The binder covered a patch of β-strands, the loops beside them and one face of a neighbouring helix on its target, the asymmetrical bis(5'-nucleosyl)-tetraphosphatase from Candidatus Bipolaricaulota. This surface mixed aromatic rings, charged side chains and exposed backbone. All structures and binding outcomes described here were computed predictions, not measurements.

Target sequence: MPDERASGVILFRTTPAGRHYLIIKNRIGGHWGFPKGRLEPGEDELQAALREVREEVRITRLNLRPEFRERLAYRFVRDREVVNKEVTLFLAATDEEGIAEGSEIMALEWLPLPQALARLTYPEQRTALLRADAFLQALPRAEG

Starting binder, a 78-residue minibinder: QVIESPADKYAEWTKDEQLAALYALLAKPEYTPDDINQMKVLLALLTKKAKKNGDEKLLKKLEKIWEKVESHKKPKYQ

Modelled complex:
Amino acid sequence: MPDERASGVILFRTTPAGRHYLIIKNRIGGHWGFPKGRLEPGEDELQAALREVREEVRITRLNLRPEFRERLAYRFVRDREVVNKEVTLFLAATDEEGIAEGSEIMALEWLPLPQALARLTYPEQRTALLRADAFLQALPRAEG
Amino acid sequence: QVIESPADKYAEWTKDEQLAALYALLAKPEYTPDDINQMKVLLALLTKKAKKNGDEKLLKKLEKIWEKVESHKKPKYQ
């Protein structure tokens, strides 16, 4: 079992200029990533992901891509102790802009793939985004 | 299919392998946020080994490296 379990969503939308992804800046730590947070007692991963998106960026209308589910496992340090963390990421379309109003984020931006990859602070999250984009490109229709 | 970070492998390495990796990262001319995370994980693992073994010389060396790395103001994992 990891020391921490979290869940979140890679949010995208399609504009006339192409597909854009939501990237947020976390207040604690200052890293750019996806909206996510720890599972609460009794939640499954999807329930936690949807709650965190609502709480952090105020987005409530989502079109989930149910066949996409990515898991990240990584280690970091808190108070000089190693923390093993597992994050599950879902993929969903939205037409909502969102706002950076939650206690845990400082900023949000909608970015095309190259700029989103450059903005993401950590390599495992960049890998997750690349897989999400490849998944969307492989769909029979240009839905994402 | 689990996406793993570069720091995930270090826990299985020997002390000497962990030290070699730490010094290789420290020798870089510039540090990314991922480099800093890798250094901190290595420092934590090495500090645990040094405490278990009572290696006071290594602990003193690691503390100086901790201070250098912790003064770096780049984004960190959460």

Each round made one or more replacements in the running best, which at first was the starting binder, and compared the variant with it.

## Round 1: positions 63, 70 and 75

Under Glu63→Gly + Glu70→Gln + Pro75→Asn, the interface with the target was predicted to become far weaker. Glu63 and Glu70, on the binder's fourth helix, had formed salt bridges with target Arg80. Pro75, in the binder's C-terminal tail, had rested against target Gly30, His31 and Thr121, with its backbone hydrogen-bonded to target Tyr122.

The variant could not be placed reliably on the target, so its new contacts were unknown. Losing the negative charges was a plausible cause, but the blame could not be divided among simultaneous replacements. The starting binder remained the running best.

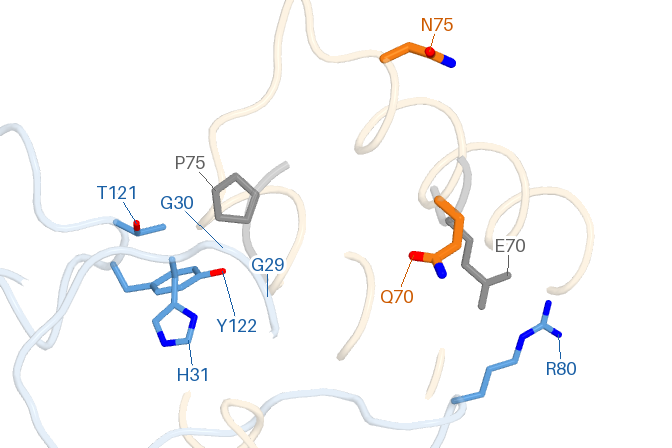
Pro75→Asn and Glu70→Gln are laid onto the earlier pose, with old side chains in gray, new ones in orange, and target residues including His31, Arg80 and Tyr122 in blue. Throughout, dashed lines are the polar contacts of just the one model drawn; the description keeps to bonds found in a majority of the models.

## Round 2: position 75

In the Pro75→His variant, the predicted interaction with the target was strengthened. Histidine kept the backbone hydrogen bond to target Tyr122 but gave up proline's contacts with target Gly30, His31 and Thr121. Elsewhere, binder Val2 reached target Leu72, binder Ser5 met target Glu124, and binder Tyr77 gained a hydrogen bond to target Gln125, while binder Lys76 lost its bond to target Tyr122.

The local contacts did not explain the gain, though removing proline's rigid ring may have let the binder settle differently. This variant became the running best.

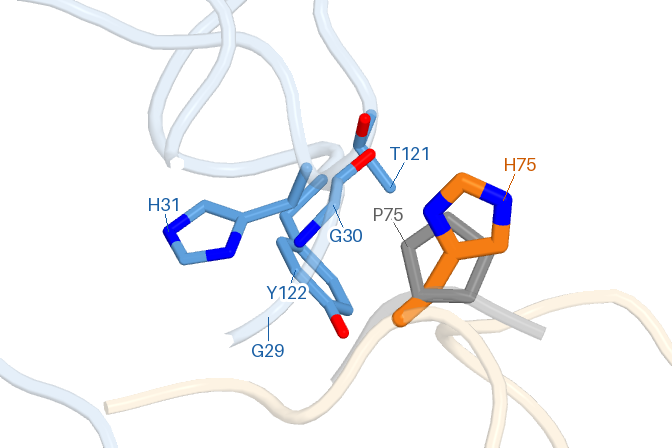
Pro75→His is shown beside target Gly30, His31, Thr121 and Tyr122.

## Round 3: position 63

The Glu63→Ala variant was predicted to bind the target far worse. Alanine could not make the glutamate's salt bridge with target Arg80, and no dependable binding arrangement emerged. Because alanine generally suits helices, the lost interaction was a likelier cause than a damaged helix. Binder Glu70 was still present but apparently could not compensate, and Glu63 was retained.

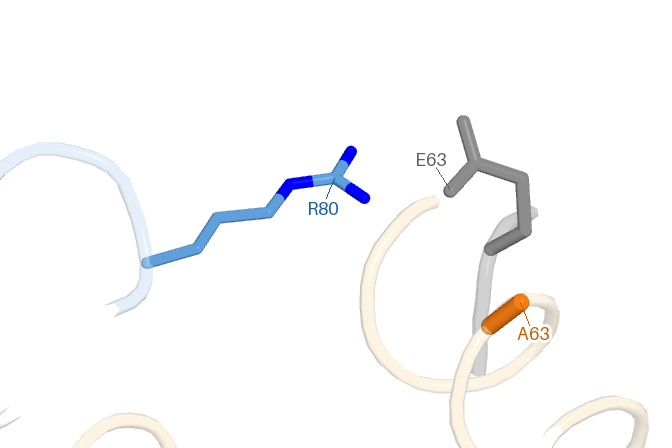
Glu63→Ala is shown with target Arg80.

## Round 4: positions 2, 44 and 76

Under Val2→Asn + Ala44→Lys + Lys76→Asn, the modelled interface became much weaker. Val2, in the binder's N-terminal loop, had lain along target Arg71, Leu72 and Ala73. Ala44, on its third helix, had only grazed target Val77, Arg80 and Val82, and the backbone of binder Lys76 had hydrogen-bonded to target Gly29 and His31.

The variant's position on the target was uncertain. A lysine near target Arg80 might have been repelled, or a polar residue at binder position 2 might have fitted poorly, but neither idea was tested alone. None of these replacements was kept.

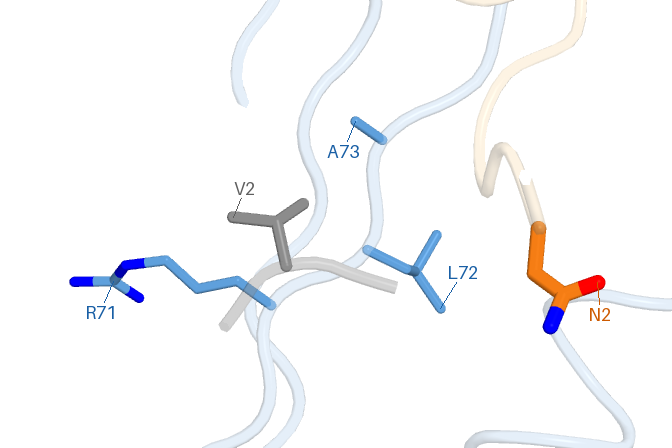
Val2→Asn is laid onto the earlier pose beside target Arg71, Leu72 and Ala73.

## Round 5: position 2

In the Val2→Ile variant, the computed interaction with the target was preserved. Isoleucine, hydrophobic and β-branched like valine, covered the same target residues, Arg71, Leu72 and Ala73, so its extra carbon seemed to add little. At the other end of the binder, Lys76 lost its backbone hydrogen bond to target Gly29. The running best kept valine.

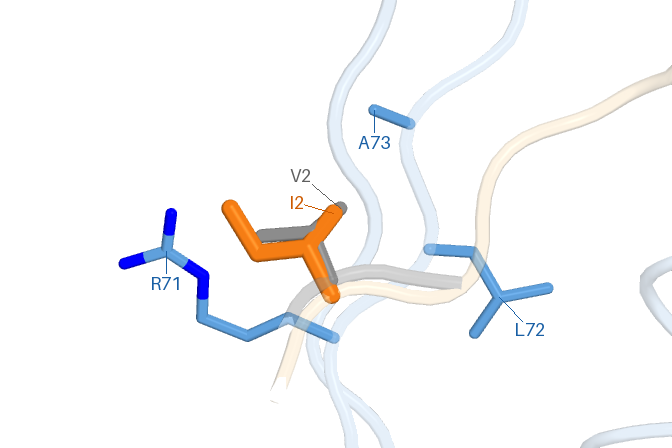
Val2→Ile is shown against target Arg71, Leu72 and Ala73.

## Round 6: position 77

For the Tyr77→Arg variant, the prediction was better binding. In the binder's tail, tyrosine had nestled among target Tyr74, Phe76, Tyr122 and Glu124, hydrogen-bonding to target Glu124 and Gln125 and, through its backbone, to target Tyr122. Arginine stayed against the aromatic rings and traded those bonds for a salt bridge with target Glu124.

Arginine's flat, positively charged end can lie against rings while pairing with an acid, which probably suited this site. The gain came even though binder Lys76 lost its backbone bonds to target Gly29 and His31, while binder Gln78 shifted from target Phe76 to Ile28. Arg77 joined His75 in the running best.

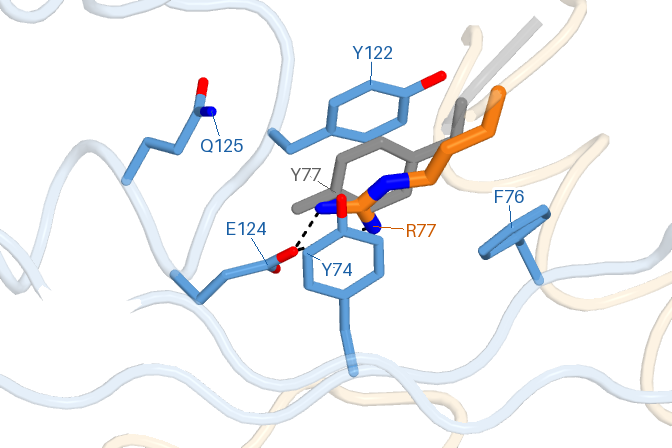
Tyr77→Arg is shown among target Tyr74, Phe76, Tyr122, Glu124 and Gln125.

## Round 7: position 77

Under Arg77→Leu, the interface was predicted to weaken sharply. Leucine lost the salt bridge with target Glu124 and the contacts with target Tyr74, Phe76 and Tyr122, merely brushing target Gly29. Binder Gln78 also let go of target Ile28 and Tyr74. Hydrophobicity alone seemed insufficient here: tyrosine and arginine both offered reach, a flat surface and a polar tip, which leucine lacked. Arg77 stayed.

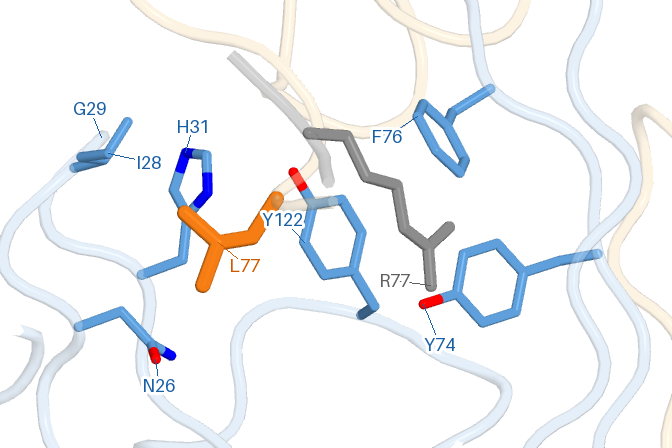
Arg77→Leu is shown with target residues including Ile28, Gly29, Tyr74, Phe76 and Tyr122.

## Round 8: position 75

In the His75→Pro variant, the predicted interaction held about level. Histidine by now made only glancing contact with target Tyr122, whereas the restored proline leaned on target His31 and Thr121. Hydrogen bonds involving backbone appeared from binder Lys74, Lys76 and Arg77 to target Ile28, Gly29 and Tyr122, respectively, while binder Asp34 lost touch with target Tyr122.

Histidine's earlier advantage thus seemed to depend on its surroundings, having faded once the binder carried Arg77. The running best kept His75.

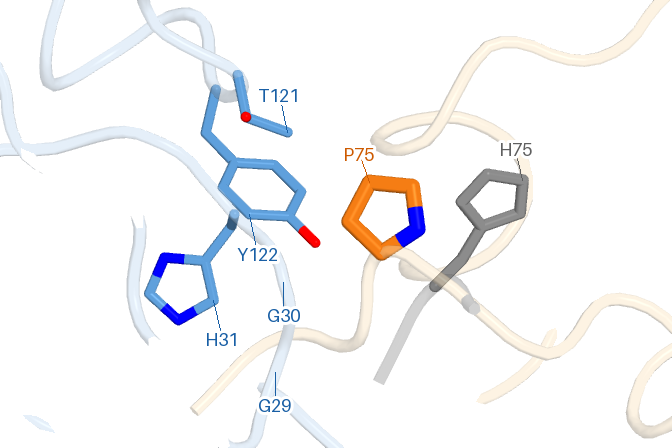
His75→Pro is shown beside target Gly29, His31, Thr121 and Tyr122.

## Round 9: positions 63, 70 and 78

The Glu63→Gln + Glu70→Ile + Gln78→Ser variant was expected to bind far worse. It removed the acids that had paired with target Arg80 and shortened the binder's last residue, which had touched target Ile28 and made a backbone hydrogen bond to target Tyr74. No trustworthy placement was found. The result fitted a need for negative charge near target Arg80, without isolating any one replacement, and the variant was dropped.

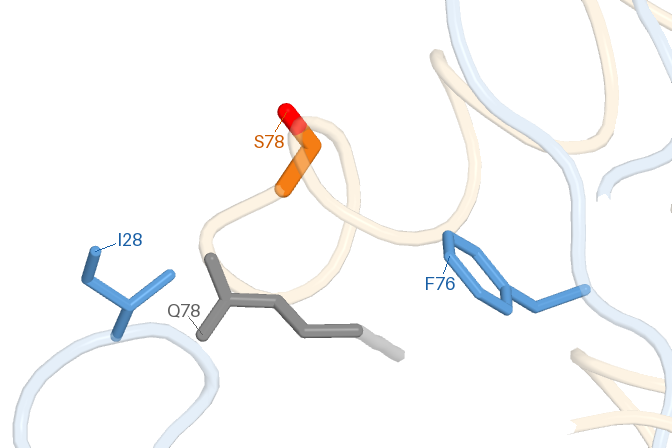
Gln78→Ser is laid onto the earlier pose near target Ile28 and Phe76.

## Round 10: position 63

Under Glu63→Phe, the computed interface became far weaker. The salt bridge with target Arg80 gave way to a marginal contact. Aromatic rings can attract arginine through cation–π interactions, but here the ring appeared to be no substitute for a carboxylate. The running best was unchanged.

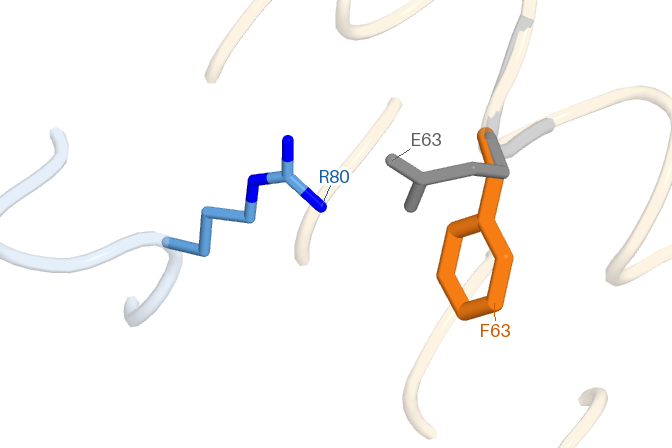
Glu63→Phe is shown next to target Arg80.

## Round 11: position 63

In the Glu63→Val variant, the modelled interaction was greatly weakened. Where glutamate had paired with target Arg80, valine made no lasting contact with the target. Valine is a poor helix former, but since alanine and phenylalanine had also fared badly, the missing charge was the simplest shared explanation. Glu63 again stayed.

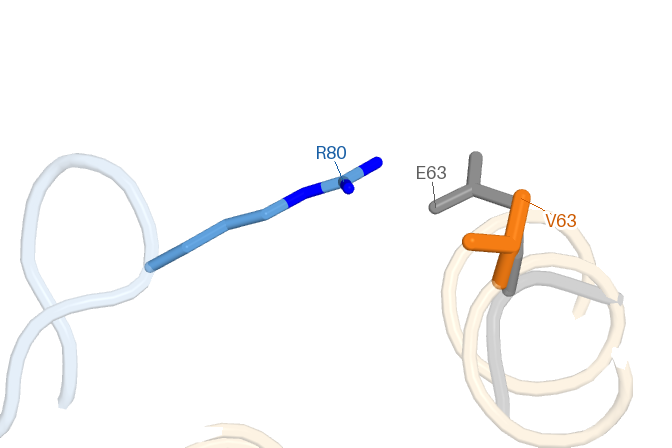
Glu63→Val is shown with target Arg80.

## Round 12: positions 8, 45 and 75

For the Asp8→Ala + Leu45→Asp + His75→Pro variant, the prediction was better binding. Asp8, on the binder's first helix, had hydrogen-bonded to the backbone of target Arg75, whereas alanine only skimmed target Ala73 and Arg75. On the third helix, binder Leu45 had sat against target Val82, and the new aspartate formed a salt bridge with target Arg75. Binder Pro75 met target His31 and bonded through its backbone to target Tyr122. Backbone bonds also returned from binder Lys76 to target Gly29 and His31, and from binder Arg77 to target Tyr122.

Since His75→Pro alone had made little difference, the new salt bridge was an attractive explanation. However, neither Leu45→Asp nor Asp8→Ala was tried alone, so the credit belonged to the combination. All three entered the running best.

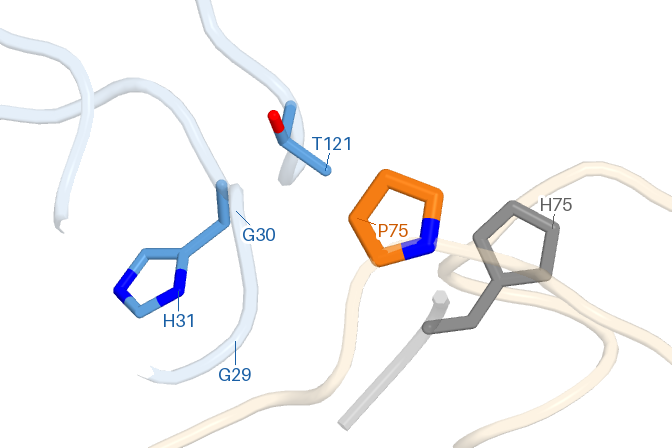
His75→Pro is shown with target Gly29, Gly30, His31 and Thr121.

## Round 13: position 2

Under Val2→Ile, the predicted interface became neither stronger nor weaker. Isoleucine kept valine's contacts with target Arg71 and Ala73 but not with Leu72. As in round 5, either branched side chain appeared adequate, and valine remained.

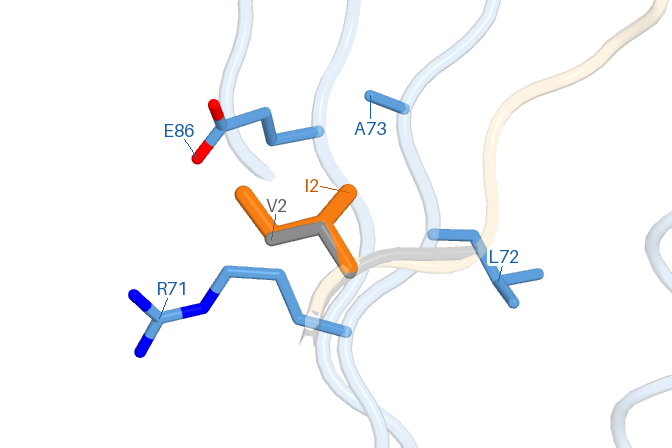
Val2→Ile is shown near target Arg71, Leu72, Ala73 and Glu86.

## Round 14: position 6

In the Pro6→Ala variant, the computed interaction was essentially preserved. Proline, in the binder's first helix, had rested on target Pro123, while alanine scarcely reached target Glu124. Binder Asp34 also lost its contact with target Tyr122. These contacts seemed to contribute little, and the running best kept Pro6.

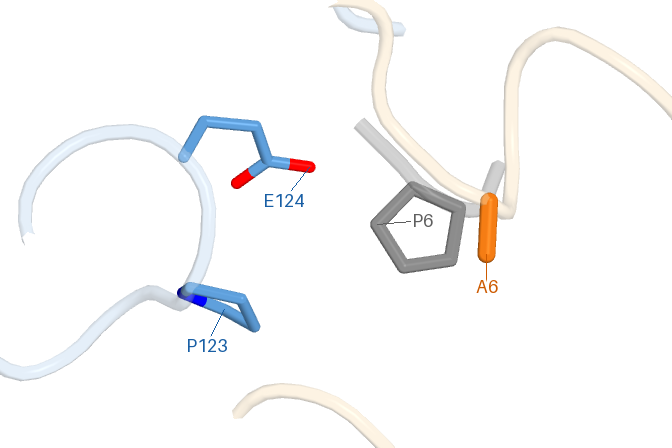
Pro6→Ala is shown beside target Pro123 and Glu124.

## Round 15: positions 2, 60 and 72

The Val2→Ile + Lys60→Ala + His72→Ile variant was predicted to bind about as well as the running best. Binder Ile2 matched valine's contacts with target Arg71, Leu72 and Ala73. Binder positions 60, in the fourth helix, and 72, in the following loop, had no persistent target contact before or after, which probably explained their tolerance. Binder Pro75 lost its backbone bond to target Tyr122. The variant was not carried forward.

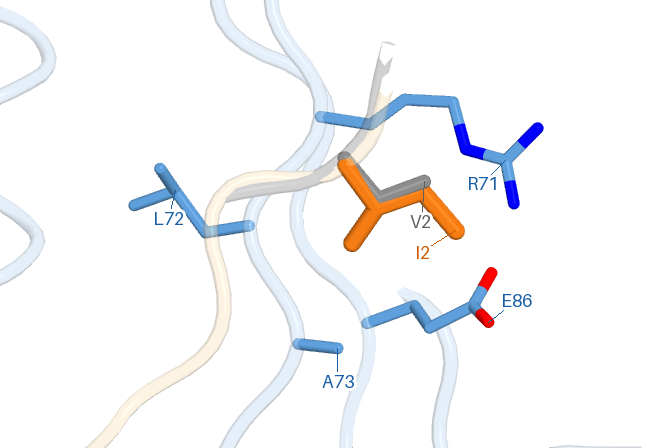
Val2→Ile is shown with target Arg71, Leu72, Ala73 and Glu86.

## Round 16: position 72

Under His72→Ile, the modelled interface was about as strong as before. Neither side chain engaged the target steadily, and the backbone bond from binder Pro75 to target Tyr122 again disappeared at no evident cost. The running best stood.

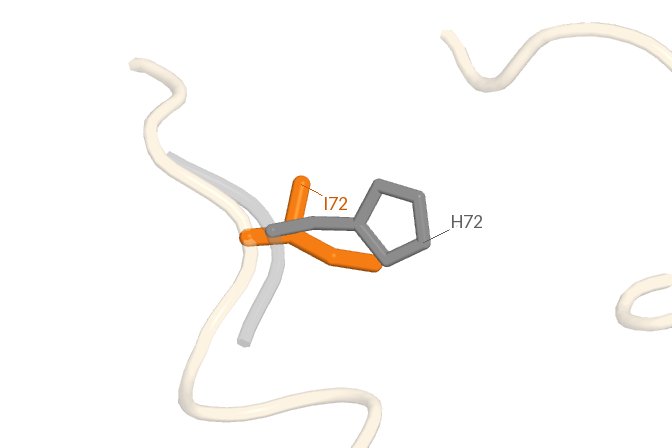
His72→Ile is shown with no target residue close enough to be drawn.

## The overall best and what the target favored

The overall best was the round 12 design, predicted to bind far better than the start. It carried Asp8→Ala + Leu45→Asp + Tyr77→Arg, with position 75 back at proline.

Final binder: QVIESPAAKYAEWTKDEQLAALYALLAKPEYTPDDINQMKVLLADLTKKAKKNGDEKLLKKLEKIWEKVESHKKPKRQ

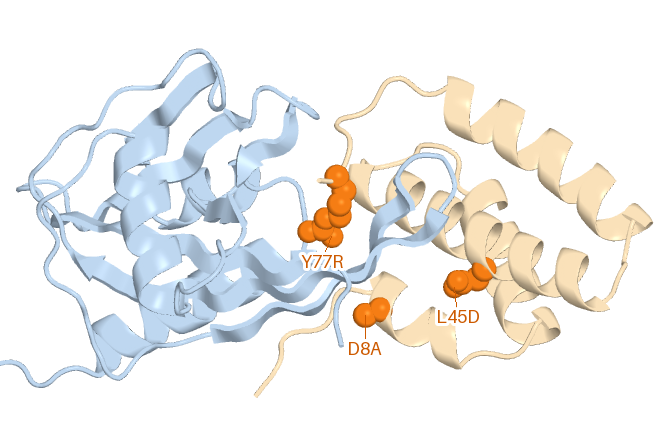
The whole final complex is shown with the target in pale blue, the binder in pale orange, and side chains that differ from the start as orange spheres.

The predictions favored charged side chains matched to the target's own. The clearest case was glutamate at binder position 63, facing target Arg80 alongside binder Glu70, which was never replaced alone. At binder position 77 they favored a long side chain with a flat group and a polar tip, arginine above tyrosine, to lie among target Tyr74, Phe76 and Tyr122 and reach target Glu124. Aspartate at binder position 45, facing target Arg75, was favored only as part of a combination.

Around these, the backbone of binder Ile3 and Ser5 paired with the target strand at Arg71 and Ala73, binder Val41 covered target Arg75 and Phe76, and binder Trp66 covered target Val77 and Arg80, although none was tested by replacement. Binder position 2 accepted valine or isoleucine, position 75 accepted proline or histidine, and positions 6, 60 and 72 tolerated what was tried. The predictions argued most strongly against removing the acid at binder position 63 or putting a purely aliphatic side chain such as leucine at position 77.